# Substitutions in a minibinder against a protein arginine phosphatase

The target is the low molecular weight protein arginine phosphatase of a Clostridiaceae bacterium.

Target sequence: MTTNKKILFVCTGNTCRSPMAEALFNTMNTNDQWQAESAGLAAFDGEGPSDTAVAVMRDVYSADISGHRSRRFDCRMMDQVDWILTMSPAQRDQLRWLCPDSEDRIMTLGDLAEEPETVIVDPYGRDYETYRSTAGELAALIEKIIAKMT

Starting binder sequence: SPPLSPAEAARARAQLEGLLRIYKDLFAELFEQAPGLGPRERRRNERTRALLAELFRQNVERHIRENQ

The predicted pose of the binder on its target:
Amino acid sequence: MTTNKKILFVCTGNTCRSPMAEALFNTMNTNDQWQAESAGLAAFDGEGPSDTAVAVMRDVYSADISGHRSRRFDCRMMDQVDWILTMSPAQRDQLRWLCPDSEDRIMTLGDLAEEPETVIVDPYGRDYETYRSTAGELAALIEKIIAKMT
Amino acid sequence: SPPLSPAEAARARAQLEGLLRIYKDLFAELFEQAPGLGPRERRRNERTRALLAELFRQNVERHIRENQ
Repeated sequence: MTTNKKILFVCTGNTCRSPMAEALFNTMNTNDQWQAESAGLAAFDGEGPSDTAVAVMRDVYSADISGHRSRRFDCRMMDQVDWILTMSPAQRDQLRWLCPDSEDRIMTLGDLAEEPETVIVDPYGRDYETYRSTAGELAALIEKIIAKMT
Repeated sequence: SPPLSPAEAARARAQLEGLLRIYKDLFAELFEQAPGLGPRERRRNERTRALLAELFRQNVERHIRENQ
């Protein structure tokens, strides 16, 4: 019986939203039975996170995501994780379509945080304050999710 | 091989329409993003759009194949 459980945060490119969500969860969570990872439904493998995401996470959350390397989601990852949390309903629905046997483990952050229809808009290419606002939105949802897991 | 029954054909069409709606929303995110990007970001956005389009085509082709 494994004592470690995993959440997979998924966005499109795995360079902005999901690496920030991964780091926020791993920083904020005090239950050492849970860990987070991330992937992208249309990612290119091996890319670093956006520089602005690195800066916001360092400055506001004292977290270093500069070592993150993007990876494309694959249904085989469901063998290694307990939950998938996506940034939008469209991403959730695509993954449920792709991996129908796992659909009950695939939700948006809003689904689990009891804020349905929440969409975390992609800050890619935007300024620091947009990334900071996005990170704050993620942190608020993740706080609620962590509270439900304990 | 035998043709799909009316019920099977309706189910296959509904699944395809669902896939079209999903991808319409996924593409909309990239279109809304594109006008504000600098050159490097625009090139990456274009590569992501192309990959998403290829994934869409692959999923449609698989759906058609599985329902023949």

All structures and binding effects described here are computed predictions, not measurements.

1. The binder substitution Leu19→Glu is predicted to weaken binding greatly. Leu19, in the binder's first helix, rests against the target's Trp97. Glutamate still touches that ring and adds a hydrogen bond to it, but the bond probably cannot repay the cost of drawing a charged group partly out of water. The starting design remains the incumbent, the best design so far.

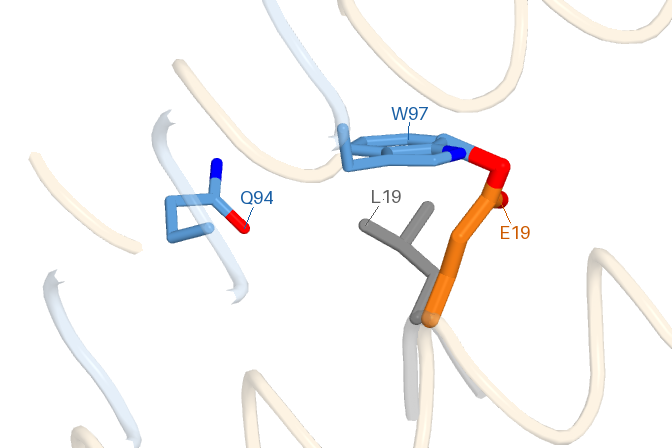
Leu19→Glu, with the old side chain in gray, the new one in orange and the target's Gln94 and Trp97 in blue. Each close-up shows one of several predicted models, with close polar atoms joined by dashes; the text follows the consensus of the predictions, so the two can differ.

2. With Leu51→His, in the binder's second helix, the modelled interface deteriorates. Leucine lies against the target's Ala42, Phe44 and Arg72. Histidine forms hydrogen bonds to Arg72 and the Ala42 backbone but gives up Phe44, while the binder's Gln33 loses contact with the target's Tyr124. Nonpolar packing appears to be worth more here than added polar bonds, and leucine stays.

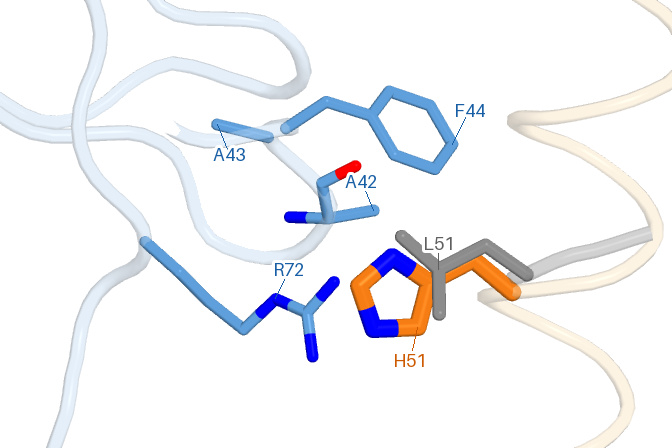
Leu51→His beside the target's Ala42, Ala43, Phe44 and Arg72.

3. Arg62→Met leaves predicted binding about the same. This second-helix arginine only grazes the target's Trp97 and Leu98, and methionine makes no lasting contact, so there seems to be little to lose. A hydrogen bond appears between the binder's Arg44 and the target's Thr15, but the candidate does not displace the incumbent.

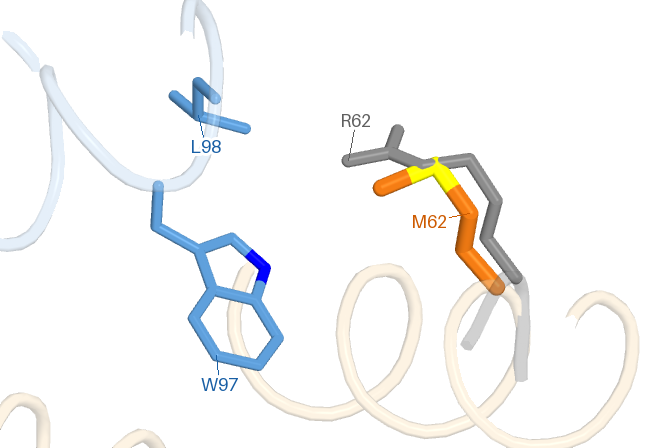
Arg62→Met with the target's Trp97 and Leu98.

4. Leu26→Asn causes a severe deterioration of the modelled interface. From the first helix, leucine fits against the target's Ala90, Gln91 and Gln94. Asparagine hydrogen-bonds to Gln94 and the Ala90 backbone, but of the packing keeps only that with Ala90. The binder also loses the hydrogen bond from Tyr23 to target Gln94, the contact of Gln33 with target Tyr124, and the salt bridge from Arg47 to target Glu47. Despite its glutamines, this patch seems to prefer a hydrophobic partner, and the substitution is dropped.

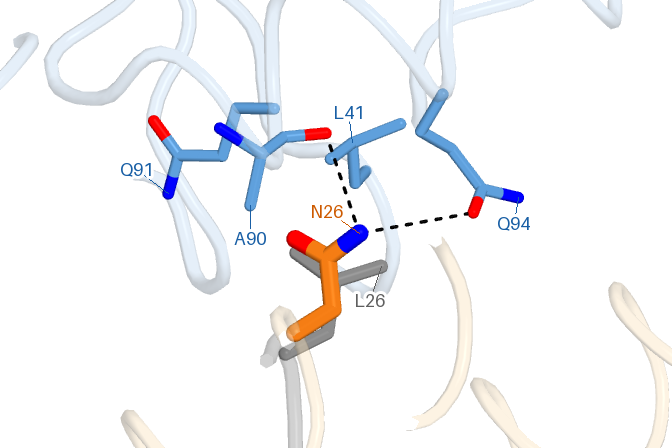
Leu26→Asn among the target's Leu41, Ala90, Gln91 and Gln94.

5. Ser5→Thr makes no appreciable difference to predicted binding. The position lies in a loop near the binder's amino terminus, where neither side chain keeps up any contact with the target. The incumbent is unchanged.

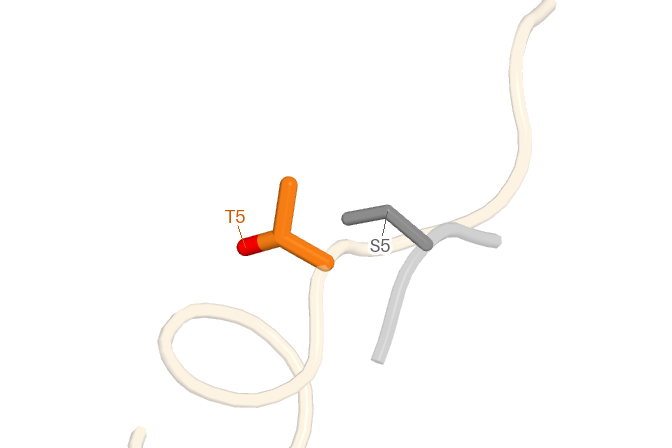
Ser5→Thr, with no target residue near enough to be drawn.

6. After Leu37→Ala, the modelled interface is about as good as before. Leucine, in the loop between the binder's helices, touches the target's Tyr124 and Gly125. Alanine reaches only Gly125, while the binder's Ala34 gains a contact with the target's Arg126. That gain may offset the loss, or the leucine's bulk may simply matter little. The substitution is not carried forward.

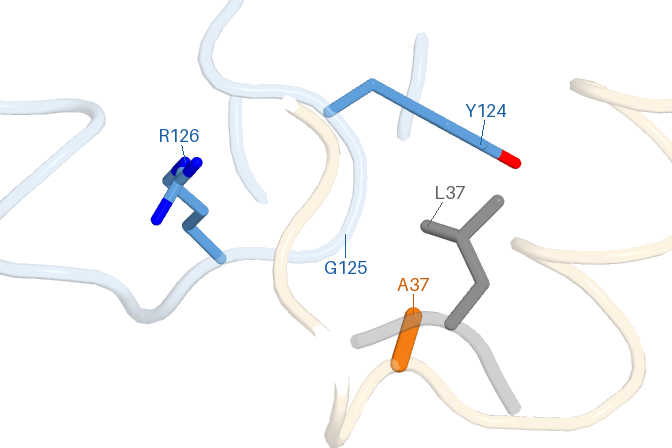
Leu37→Ala next to the target's Tyr124, Gly125 and Arg126.

7. The candidate carrying Leu52→Trp is predicted to bind much more weakly and is set aside. Leucine, in the second helix, only brushes the target's Leu41 and Ala42, whereas tryptophan presses against Ala42. Elsewhere the binder's Gln33 shifts its packing from the target's Tyr124 to Asp122. These contacts do not readily explain so large a loss, though the bulky ring may disturb how the binder sits.

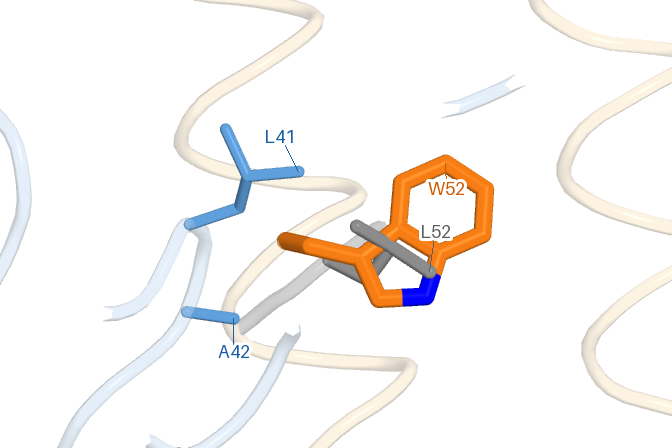
Leu52→Trp with the target's Leu41 and Ala42.

8. Arg44→Asn is essentially neutral for predicted binding. The second-helix arginine forms a salt bridge with the target's Glu47 and leans on its Tyr124. Asparagine replaces both interactions with a hydrogen bond to Tyr124, which suggests that the salt bridge is dispensable when a compact polar residue finds another partner. The incumbent keeps arginine.

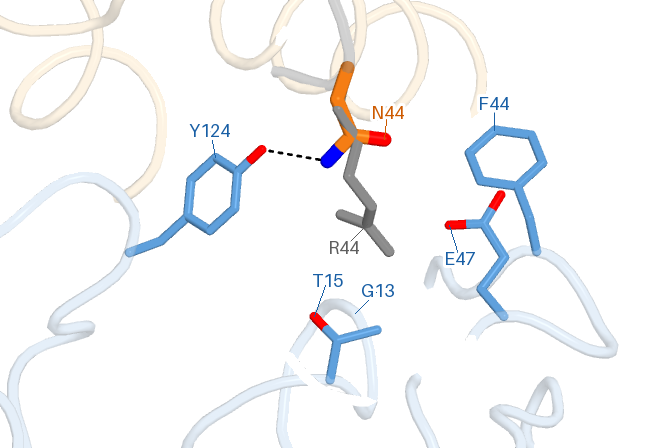
Arg44→Asn with the target's Gly13, Thr15, Phe44, Glu47 and Tyr124.

9. Gln15→Arg is predicted to strengthen binding. Glutamine, in the first helix, scarcely reaches the target's Trp97. Arginine lies against that residue and hydrogen-bonds to it through the binder's backbone, and the binder's Ile22 now touches Trp97 too. Arginine's long chain and flat, positively charged tip suit an aromatic ring, so fuller enclosure of the tryptophan is a plausible source of the gain. This candidate becomes the incumbent.

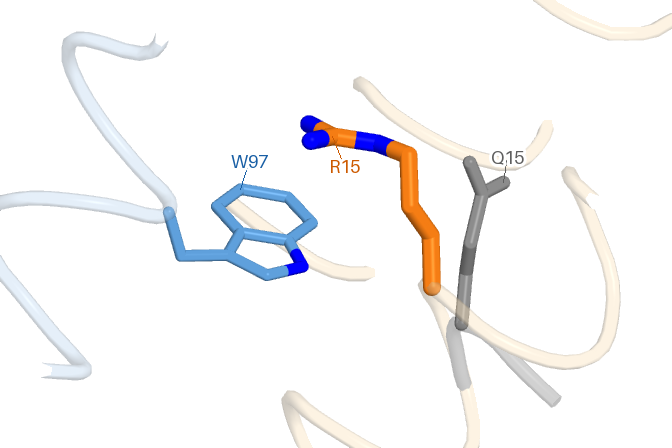
Gln15→Arg beside the target's Trp97.

10. With Ile22→Leu, the modelled interface deteriorates sharply. Isoleucine, in the first helix, contacts the target's Asp93, Gln94 and Trp97, and leucine keeps Asp93 and Trp97 but loses Gln94. The two side chains have the same size and similar hydrophobicity, so the position of the branch probably determines the fit. Isoleucine is retained.

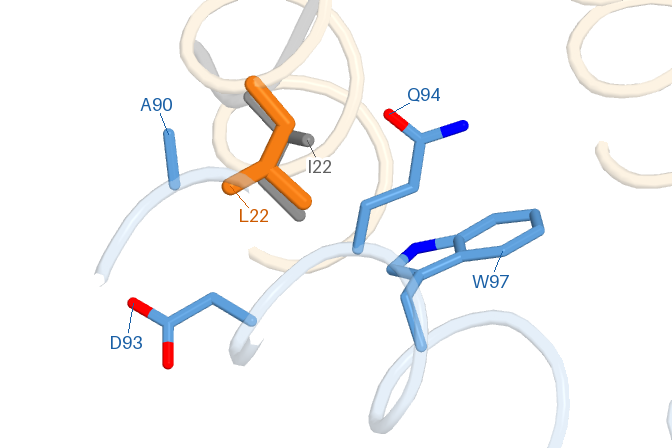
Ile22→Leu against the target's Ala90, Asp93, Gln94 and Trp97.

11. Glu29→Arg weakens predicted binding by a wide margin. The first-helix glutamate forms a salt bridge with the target's Arg17, although it also lies near the like-charged Asp122. Arginine loses the bridge and merely skims the target's Val119. The binder's Leu26 also comes away from target Ala90 and Gln91, and its Gln33 from target Tyr124. A longer, positive side chain near Arg17 may be repelled and unsettle its neighbours. The incumbent stands.

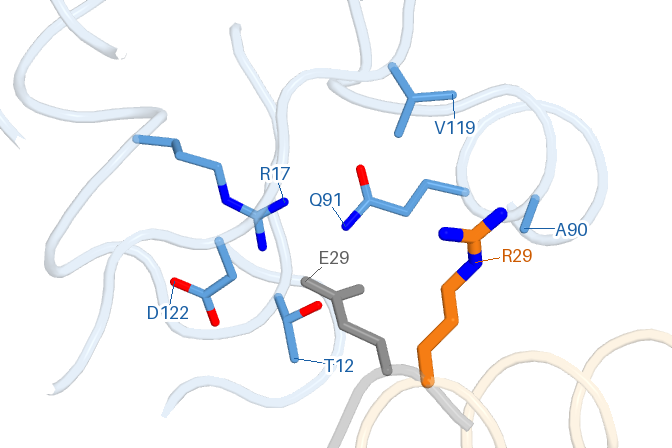
Glu29→Arg with the target's Thr12, Arg17, Ala90, Gln91, Val119 and Asp122.

12. With Asn45→Tyr, the modelled interface improves. Neither residue at this second-helix position holds a contact with the target, and the changes appear elsewhere. The binder's Gln33 settles against target Asp122, and the backbones of the binder's Gln33 and Pro35 form hydrogen bonds to target Arg126. Tyrosine may help position the turn between the helices, but the contacts do not show how. The candidate, carrying both Arg15 and Tyr45, becomes the incumbent.

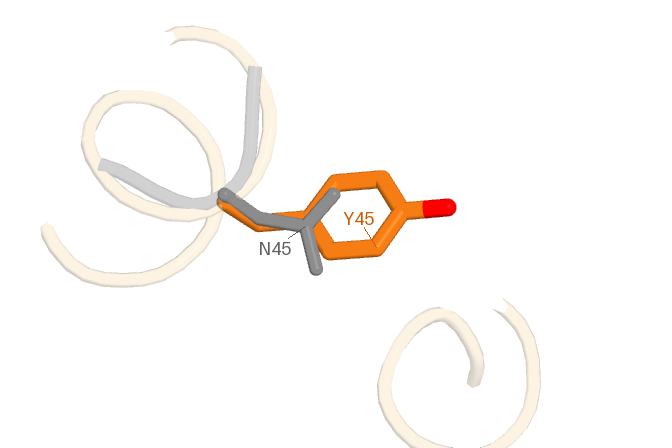
Asn45→Tyr, with no target residue close enough to appear.

13. Arg44→Tyr is predicted to weaken binding. In this incumbent, arginine hydrogen-bonds to the target's Thr15, pairs with Glu47 and touches Tyr124. Tyrosine preserves all but the salt bridge. The binder's Gln33 and Pro35 lose their backbone bonds to target Arg126, and Gln33 moves its hydrogen bond from the side chain of target Asp122 to its backbone. Asparagine gave up the same salt bridge without penalty in the starting design, so disturbance by the rigid ring is the likelier cause. Arginine stays.

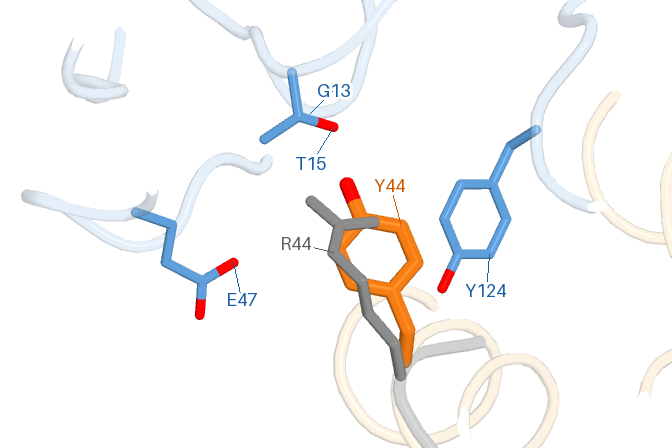
Arg44→Tyr among the target's Gly13, Thr15, Glu47 and Tyr124.

14. Pro35→Arg has little effect on the modelled interface. Either residue at this binder loop position hydrogen-bonds to the target's Arg126 through its own backbone, which probably explains why such different side chains are tolerated. The incumbent retains proline.

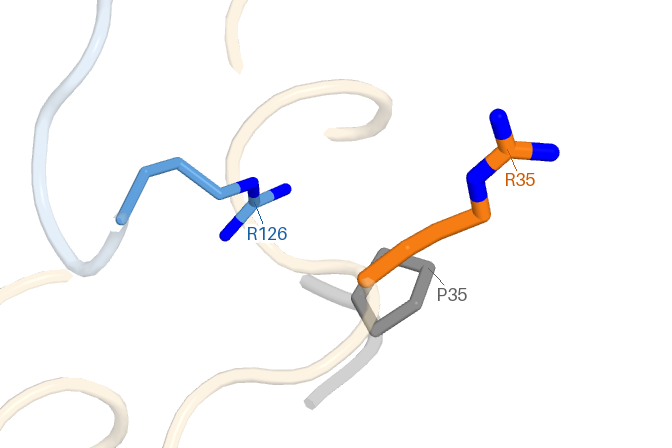
Pro35→Arg near the target's Arg126.

15. Under Gln33→Ala, predicted binding weakens. Glutamine, near the end of the first helix, touches and hydrogen-bonds to the target's Asp122, while its backbone bonds to Arg126. Alanine still touches Asp122 but makes neither bond. The loss of even the backbone bond suggests that the glutamine side chain helps hold this segment in place, and the substitution is not kept.

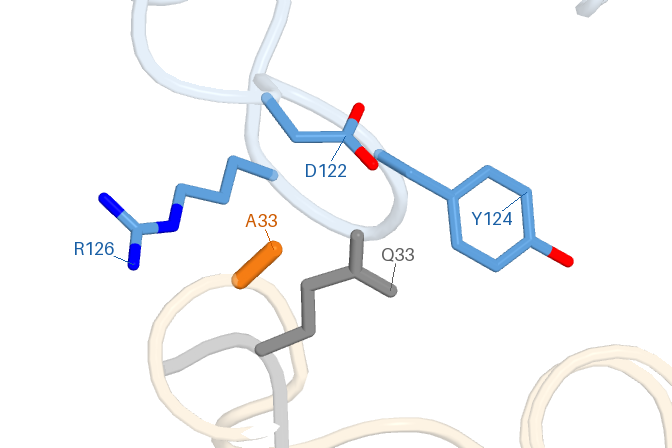
Gln33→Ala with the target's Asp122, Tyr124 and Arg126.

16. Leu26→Pro is predicted to weaken binding drastically. Leucine sits against the target's Ala90, Gln91 and Gln94, but the proline candidate cannot be placed on the target reliably, so its contacts are unknown. Proline lacks the backbone hydrogen that a helix needs and probably distorts the first helix, besides removing leucine's hydrophobic bulk as asparagine did. The incumbent is retained.

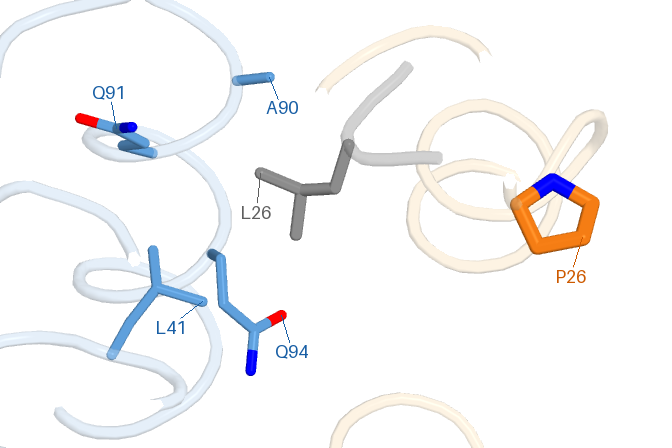
Leu26→Pro, laid onto the earlier design's pose, with the target's Leu41, Ala90, Gln91 and Gln94.

The best design overall is Gln15→Arg/Asn45→Tyr. It is predicted to bind more strongly than the starting design, and its interface is modelled with confidence.

Final binder sequence: SPPLSPAEAARARARLEGLLRIYKDLFAELFEQAPGLGPRERRRYERTRALLAELFRQNVERHIRENQ

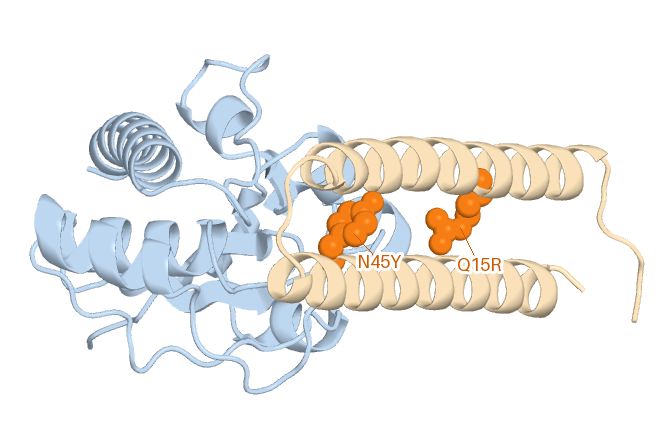
The whole final complex, with the target in pale blue, the binder in pale orange and the side chains from Gln15→Arg/Asn45→Tyr as orange spheres.

The predictions favor a binder that covers the target helix bearing Ala90 through Trp97 with closely fitting nonpolar side chains: leucine at binder positions 19 and 26, and isoleucine at 22. Arginine at 15 extends the cover around Trp97. On the second helix, leucine at 51 suits the patch formed by the target's Ala42, Phe44 and Arg72.

Among the binder's polar positions, the predictions favor glutamine at 33 for target Asp122, together with backbone bonds to target Arg126, which accompany tyrosine at 45. Glutamate is preferred to arginine at 29, although in the final model it hydrogen-bonds to target Ser88 instead of pairing with Arg17. Binder position 44 accepts arginine or asparagine, and positions 5, 35, 37 and 62 tolerate the substitutions tried.

The changes to avoid in the binder are polar replacements at 19, 26 and 51, even when they add hydrogen bonds, along with altered branching at 22, charge reversal at 29, truncation at 33, bulky aromatic rings at 44 or 52, and proline at 26.